# Fitting an antibody Fv to a bacterial YCII-related domain-containing protein

Target sequence: MAKTLFAVLNTRGPNWDDSKPMEEQVDWRAHADFMNGLAAEGFVLLGGPFKGTRDVLLVVRAEDRQEVEARLSPDCWVVKGLLRNLRIEPWELRLGSLDP

Starting Fv: VH: QVQLQQSGAELVRAGSSVKMSCKASGYIFLLFPMNWVKQRPGQGLEWIGYIIPKYGDTSYNEKFKGKTTLTVDRSSSTAYMQLRSLTSEDAAVYFCARDPPYNTYFRGEDGNSWGQGTTLTVSS VL: DIQMTQTTSSLSASLGDRVTISCRASQDIDDYLNWYQQKPDGTVKLLIYYADDLYSGVPSRFSGSGSGTDYSLTISNLEHEDIATYFCQQVRKGKRTFGGGTKLEIK

The target, a bacterial YCII-related domain-containing protein, offers a site built from a loop around Pro14 and Asn15, a largely helical stretch from Arg65 to Lys80, and a strand carrying Arg84, Asn85 and Leu86. Binder residues are marked HC (heavy chain) or LC (light chain), and unmarked residues belong to the target. Numbering is sequential along each chain. Every binding verdict, like every structure, comes from a computed prediction rather than a measurement.

At the start, CDR-H2 faces Val79 and Lys80, CDR-H3 spans the helical stretch and the strand, and the light chain covers the Pro14 loop, Arg54 and Arg84. Each design is made from the current lead, initially the starting Fv, and compared with it.

## CDR-H3 and the surrounding loops

Design 1 makes the replacement HC Y102H, and the prediction is a setback. HC Tyr102 uses its backbone to hydrogen-bond to Arg84, whereas histidine pairs with the Asn85 backbone and rests against Val78. HC Leu31 gains contact with Ser73, but Arg84 also loses its packing with HC Asn103 and its hydrogen bond with LC Tyr50, while LC Arg92 releases the Trp16 backbone. The losses around Arg84 plausibly outweigh the gains, and the tyrosine stays.

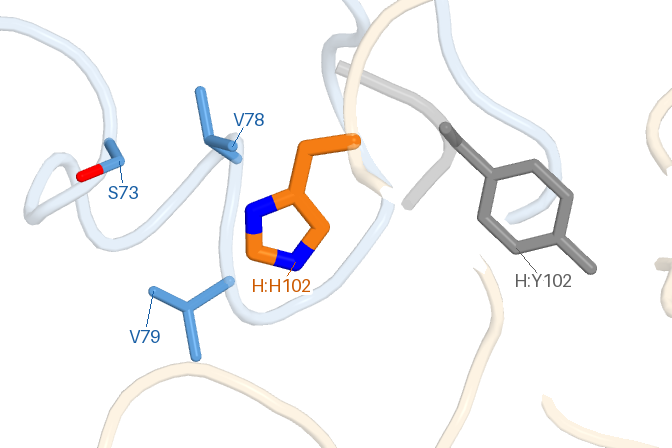
HC Y102H near Ser73, Val78 and Val79, with the old binder laid onto the new pose, the old side chain gray, the new one orange and target residues blue. Each close-up shows one of several predicted models, with close polar atoms joined by dashes; a bond that most other predictions lack is treated as absent in the text.

Design 2, with LC D30Y and LC K93G, looks like an improvement in the model. LC position 30 trades a salt bridge to Arg54 for packing against it, a role suited to an aromatic ring beside arginine's flat charged group. LC position 93 keeps its backbone hydrogen bond with Pro14, which needs no side chain.

Elsewhere, HC Tyr50 gains packing and a hydrogen bond with Asn15, and HC Leu31 meets Val79. Hydrogen bonds from HC Lys54 to the Pro74 backbone and from LC Arg92 to the Pro14 backbone disappear, as does HC Asn103 packing against Asn85. Neither replacement can be credited alone, and both enter the current lead.

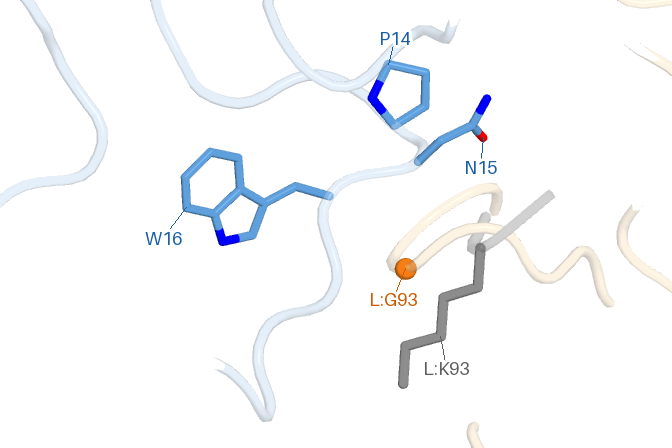
LC K93G beside Pro14, Asn15 and Trp16.

If HC I28P and HC P33A are made, as in design 3, the Fv is predicted to bind better. HC position 28 has no stable target contact before or after, and HC position 33 gives up only a glancing touch on Asn15. The contacts do not explain the gain, although moving a proline may alter the shapes available to CDR-H1. Both replacements are carried forward.

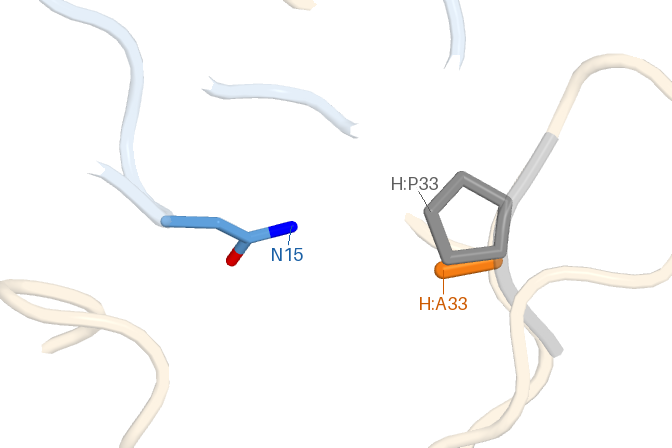
HC P33A shown with Asn15.

## Beside target Arg54 and Val79

Introducing HC R107S and LC Y30G in design 4 is expected to lower binding. HC Arg107, which pairs with Glu69 in the starting Fv, has no persistent contact in the current lead, and serine makes none either. Glycine at LC position 30 only grazes Arg54, and LC Arg92 stops packing against Asp18. The missing ring is the likelier cause, though the replacements are not separated. Neither is kept.

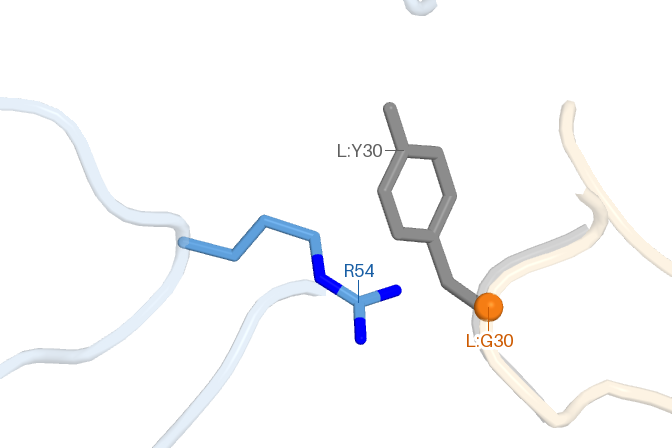
LC Y30G beside Arg54.

Carrying HC L31I and LC Y30F, design 5 is predicted to bind about as before. Isoleucine lies against Val79 as leucine does, and phenylalanine preserves the packing with Arg54. This suggests that the ring of LC Tyr30 matters more than its hydroxyl. The current lead is unchanged.

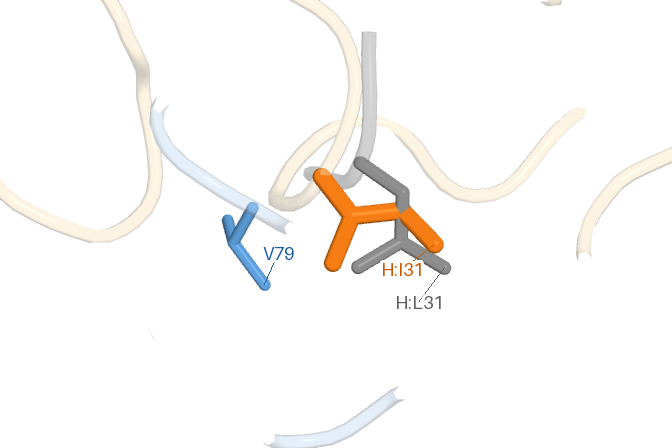
HC L31I beside Val79.

## Target Arg84, the Pro14 loop and the rim

For design 6, LC Y50A, the computed verdict is an improvement. LC Tyr50 hydrogen-bonds to Arg84 and lies against both Arg84 and Leu86, while alanine scarcely reaches Arg84. In exchange, HC Thr104 regains its starting contacts with the Asn85 backbone and Leu86, and HC Ile52 meets Val79. Removing the bulky ring may let CDR-H3 settle against the strand: a residue can make reasonable contacts while obstructing better ones. This design becomes the current lead.

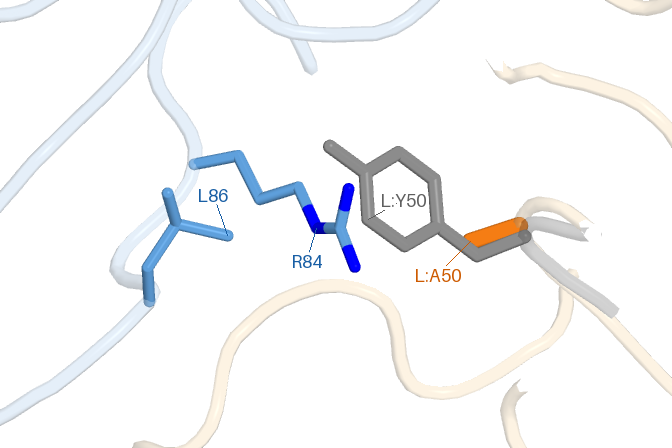
LC Y50A shown with Arg84 and Leu86.

Design 7, combining LC Y32D and LC G93K, looks like a large step backward in predicted binding. LC Tyr32 hydrogen-bonds to the Arg12 backbone and fits against Gly13, Pro14 and Arg84, but aspartate retains only Pro14. The restored lysine keeps the backbone bond with Pro14.

HC Leu31 and HC Ile52 leave Val79, HC Tyr50 loses its Asn15 packing, and LC Arg92 approaches the similarly charged Arg54. New contacts from HC Lys54 to Pro74 and LC Val91 to Pro14 apparently do not compensate. Exchanging a well-seated ring for a short charged group is probably costly, though the lysine may contribute. Both replacements are dropped.

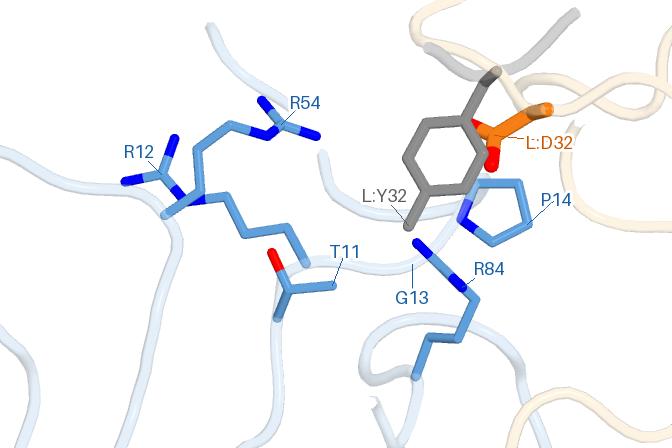
LC Y32D among Thr11, Arg12, Gly13, Pro14, Arg54 and Arg84.

If HC L30A is made, giving design 8, the Fv is expected to bind about equally well. Leucine and alanine both merely brush Val79, consistent with a peripheral position. HC Ile52 loses its Val79 contact without evident cost, and the current lead stands.

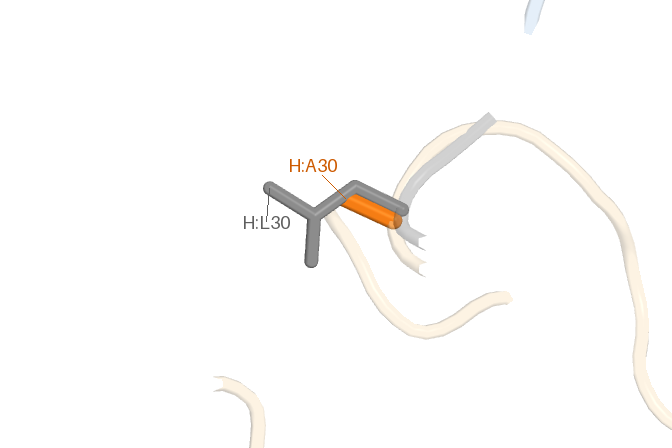
HC L30A, with no target residue near enough to draw.

Introducing HC F106L and LC Y32H in design 9 lowers predicted binding. Leucine loses the contact that HC Phe106 makes with Ser73. Histidine still covers Gly13 and Pro14 but lacks the Arg12 hydrogen bond and the Arg84 packing. HC Asn103 picks up Val78, and LC Val91 picks up Pro14. Either smaller side chain could account for the decline, and neither is retained.

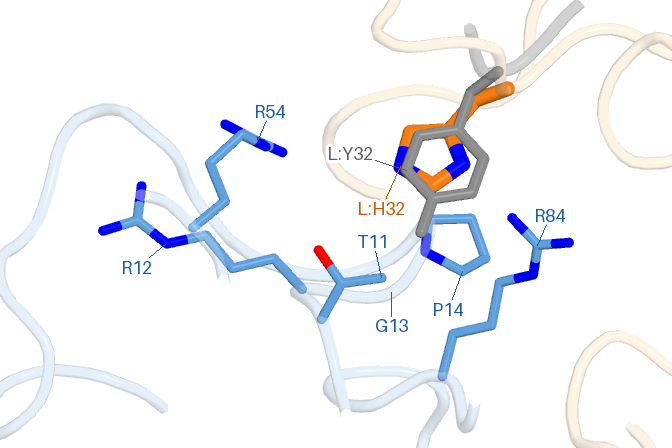
LC Y32H among Thr11, Arg12, Gly13, Pro14, Arg54 and Arg84.

With HC T104M and LC Y32F, design 10 is predicted to bind less readily. Methionine keeps the backbone pairing with Asn85 and the Leu86 contact, but exchanges threonine's additional hydrogen bond to Asn85 for packing. Phenylalanine holds Gly13 and Pro14 while losing Arg12 and Arg84. Each replacement removes a hydroxyl and a hydrogen bond, so either may be responsible. The current lead remains.

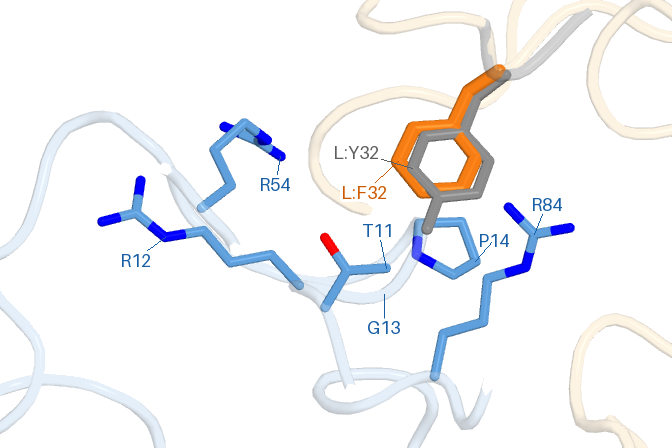
LC Y32F among Thr11, Arg12, Gly13, Pro14, Arg54 and Arg84.

## CDR-H2 and the light-chain loops

The prediction for design 11, HC D57W with LC V91I, is a setback. HC Asp57 forms a salt bridge with Lys80, despite lying near the negative Asp27. Tryptophan removes both charge interactions and spreads over Asn15, Val26 and Lys80, while LC Ile91 makes fuller contact with Pro14 than valine does. HC Thr104 meanwhile loses its Asn85 backbone pairing and Leu86 packing. The added nonpolar contact seems not to repay these losses, and the pair is discarded.

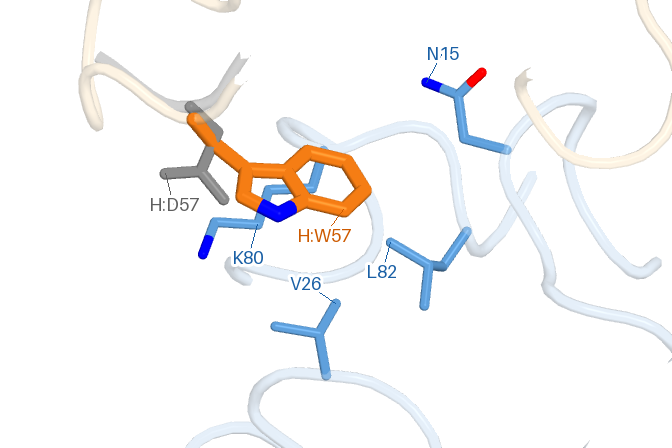
HC D57W shown with Asn15, Val26, Lys80 and Leu82.

Design 12, LC Y32H alone, looks like a step backward in the model. The Arg12 hydrogen bond and Arg84 packing again vanish as LC Val91 closes on Pro14. Histidine is therefore enough to cause a decline, perhaps because it lacks tyrosine's reach, and the separate effect of HC F106L in design 9 remains unknown. LC Tyr32 stays.

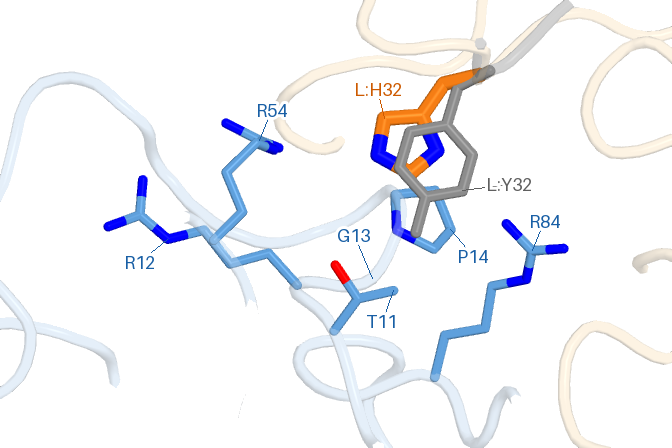
LC Y32H shown with Thr11, Arg12, Gly13, Pro14, Arg54 and Arg84.

If LC D53P is made, as in design 13, predicted binding is about equal. Proline gives up the salt bridge from LC Asp53 to Arg84 and makes no lasting contact, and HC Ile52 slips off Val79. The bridge seems to contribute little, as is common when water competes for surface charges. The replacement is not adopted.

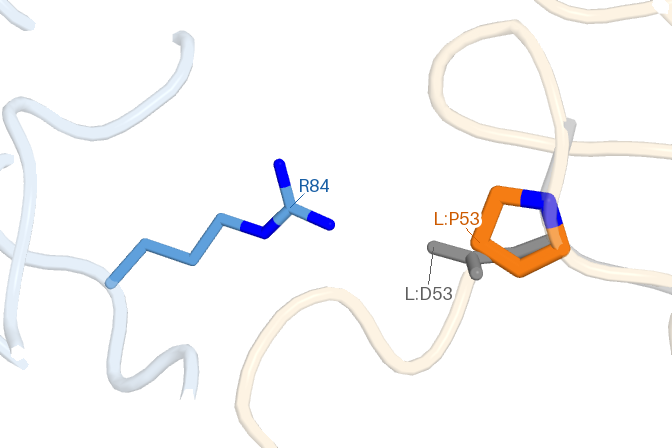
LC D53P shown with Arg84.

Introducing HC K54R in design 14 is expected to leave binding intact. Both side chains rest against Val79, presumably through their hydrocarbon stems. HC Arg107 comes near the positive Arg84 with no apparent net penalty. The current lead keeps its lysine.

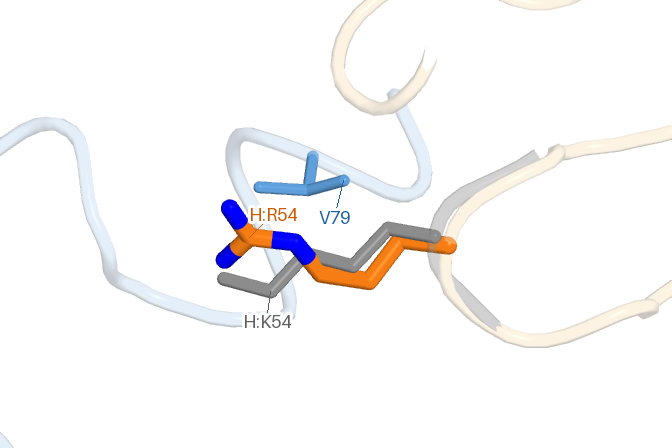
HC K54R beside Val79.

Bearing HC N103S and LC A50Q, design 15 is predicted to bind less readily. HC Asn103 hydrogen-bonds to the backbones of Leu83 and Asn85 and nestles against Arg84 and Asn85, whereas the shorter serine keeps only the Asn85 bond. Glutamine presses against Arg84 more than alanine does, while the LC Asp53 salt bridge and the HC Ile52 contact with Val79 disappear. A looser hold on the strand, renewed crowding at LC position 50, or both could explain the result. Neither replacement is kept.

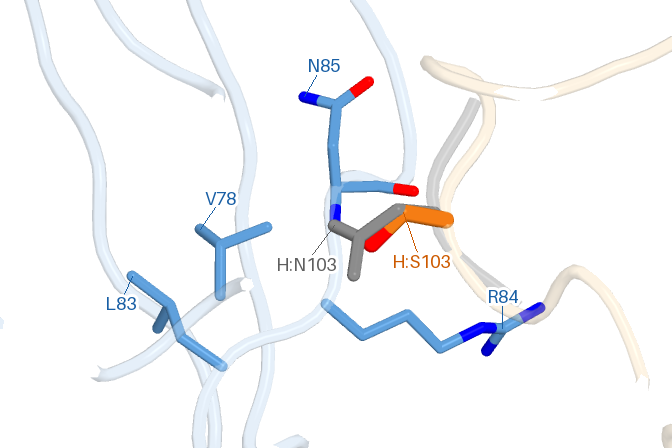
HC N103S shown with Val78, Leu83, Arg84 and Asn85.

## The whole interface

The best design overall is design 6, which carries HC I28P, HC P33A, LC D30Y, LC Y50A and LC K93G. It is predicted to bind far better than the starting Fv, and its interface is modelled with confidence.

Its sequence: VH: QVQLQQSGAELVRAGSSVKMSCKASGYPFLLFAMNWVKQRPGQGLEWIGYIIPKYGDTSYNEKFKGKTTLTVDRSSSTAYMQLRSLTSEDAAVYFCARDPPYNTYFRGEDGNSWGQGTTLTVSS VL: DIQMTQTTSSLSASLGDRVTISCRASQDIYDYLNWYQQKPDGTVKLLIYAADDLYSGVPSRFSGSGSGTDYSLTISNLEHEDIATYFCQQVRGGKRTFGGGTKLEIK

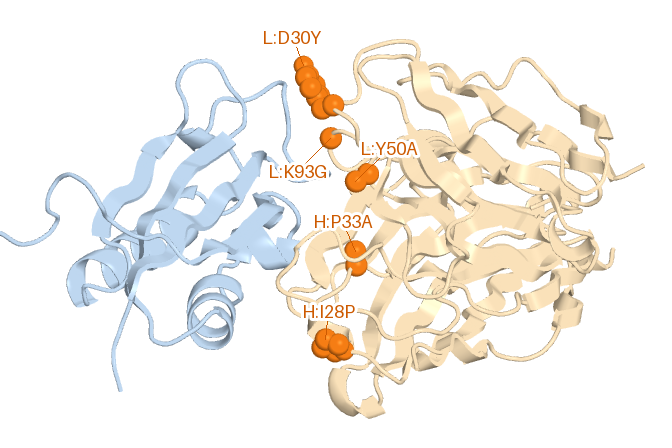
The whole final complex, with the target pale blue, the binder pale orange and side chains that differ from the start as orange spheres.

The predictions favor a binder that lays CDR-H3 along the target strand, with HC Tyr102 beside Arg84 and the compact polar HC Asn103 and HC Thr104 supplying hydrogen bonds, although the last two are changed only in paired replacements. A small residue at LC position 50 appears to make room for this. HC Tyr105 and HC Tyr55 cover the helical stretch but are never varied.

At the Pro14 loop, the predictions favor LC Tyr32, whose ring and hydroxyl both appear useful. On the evidence of paired replacements, they also favor an aromatic ring at LC position 30, glycine at LC position 93, HC Pro28 with HC Ala33, and an acidic HC Asp57 opposite Lys80. HC positions 30, 31 and 54 and LC position 53 tolerate the replacements tried. The changes to avoid are those that shorten LC Tyr32, strip the ring from beside Arg54, return bulk to LC position 50 or disturb the hold of CDR-H3 on Arg84 and Asn85.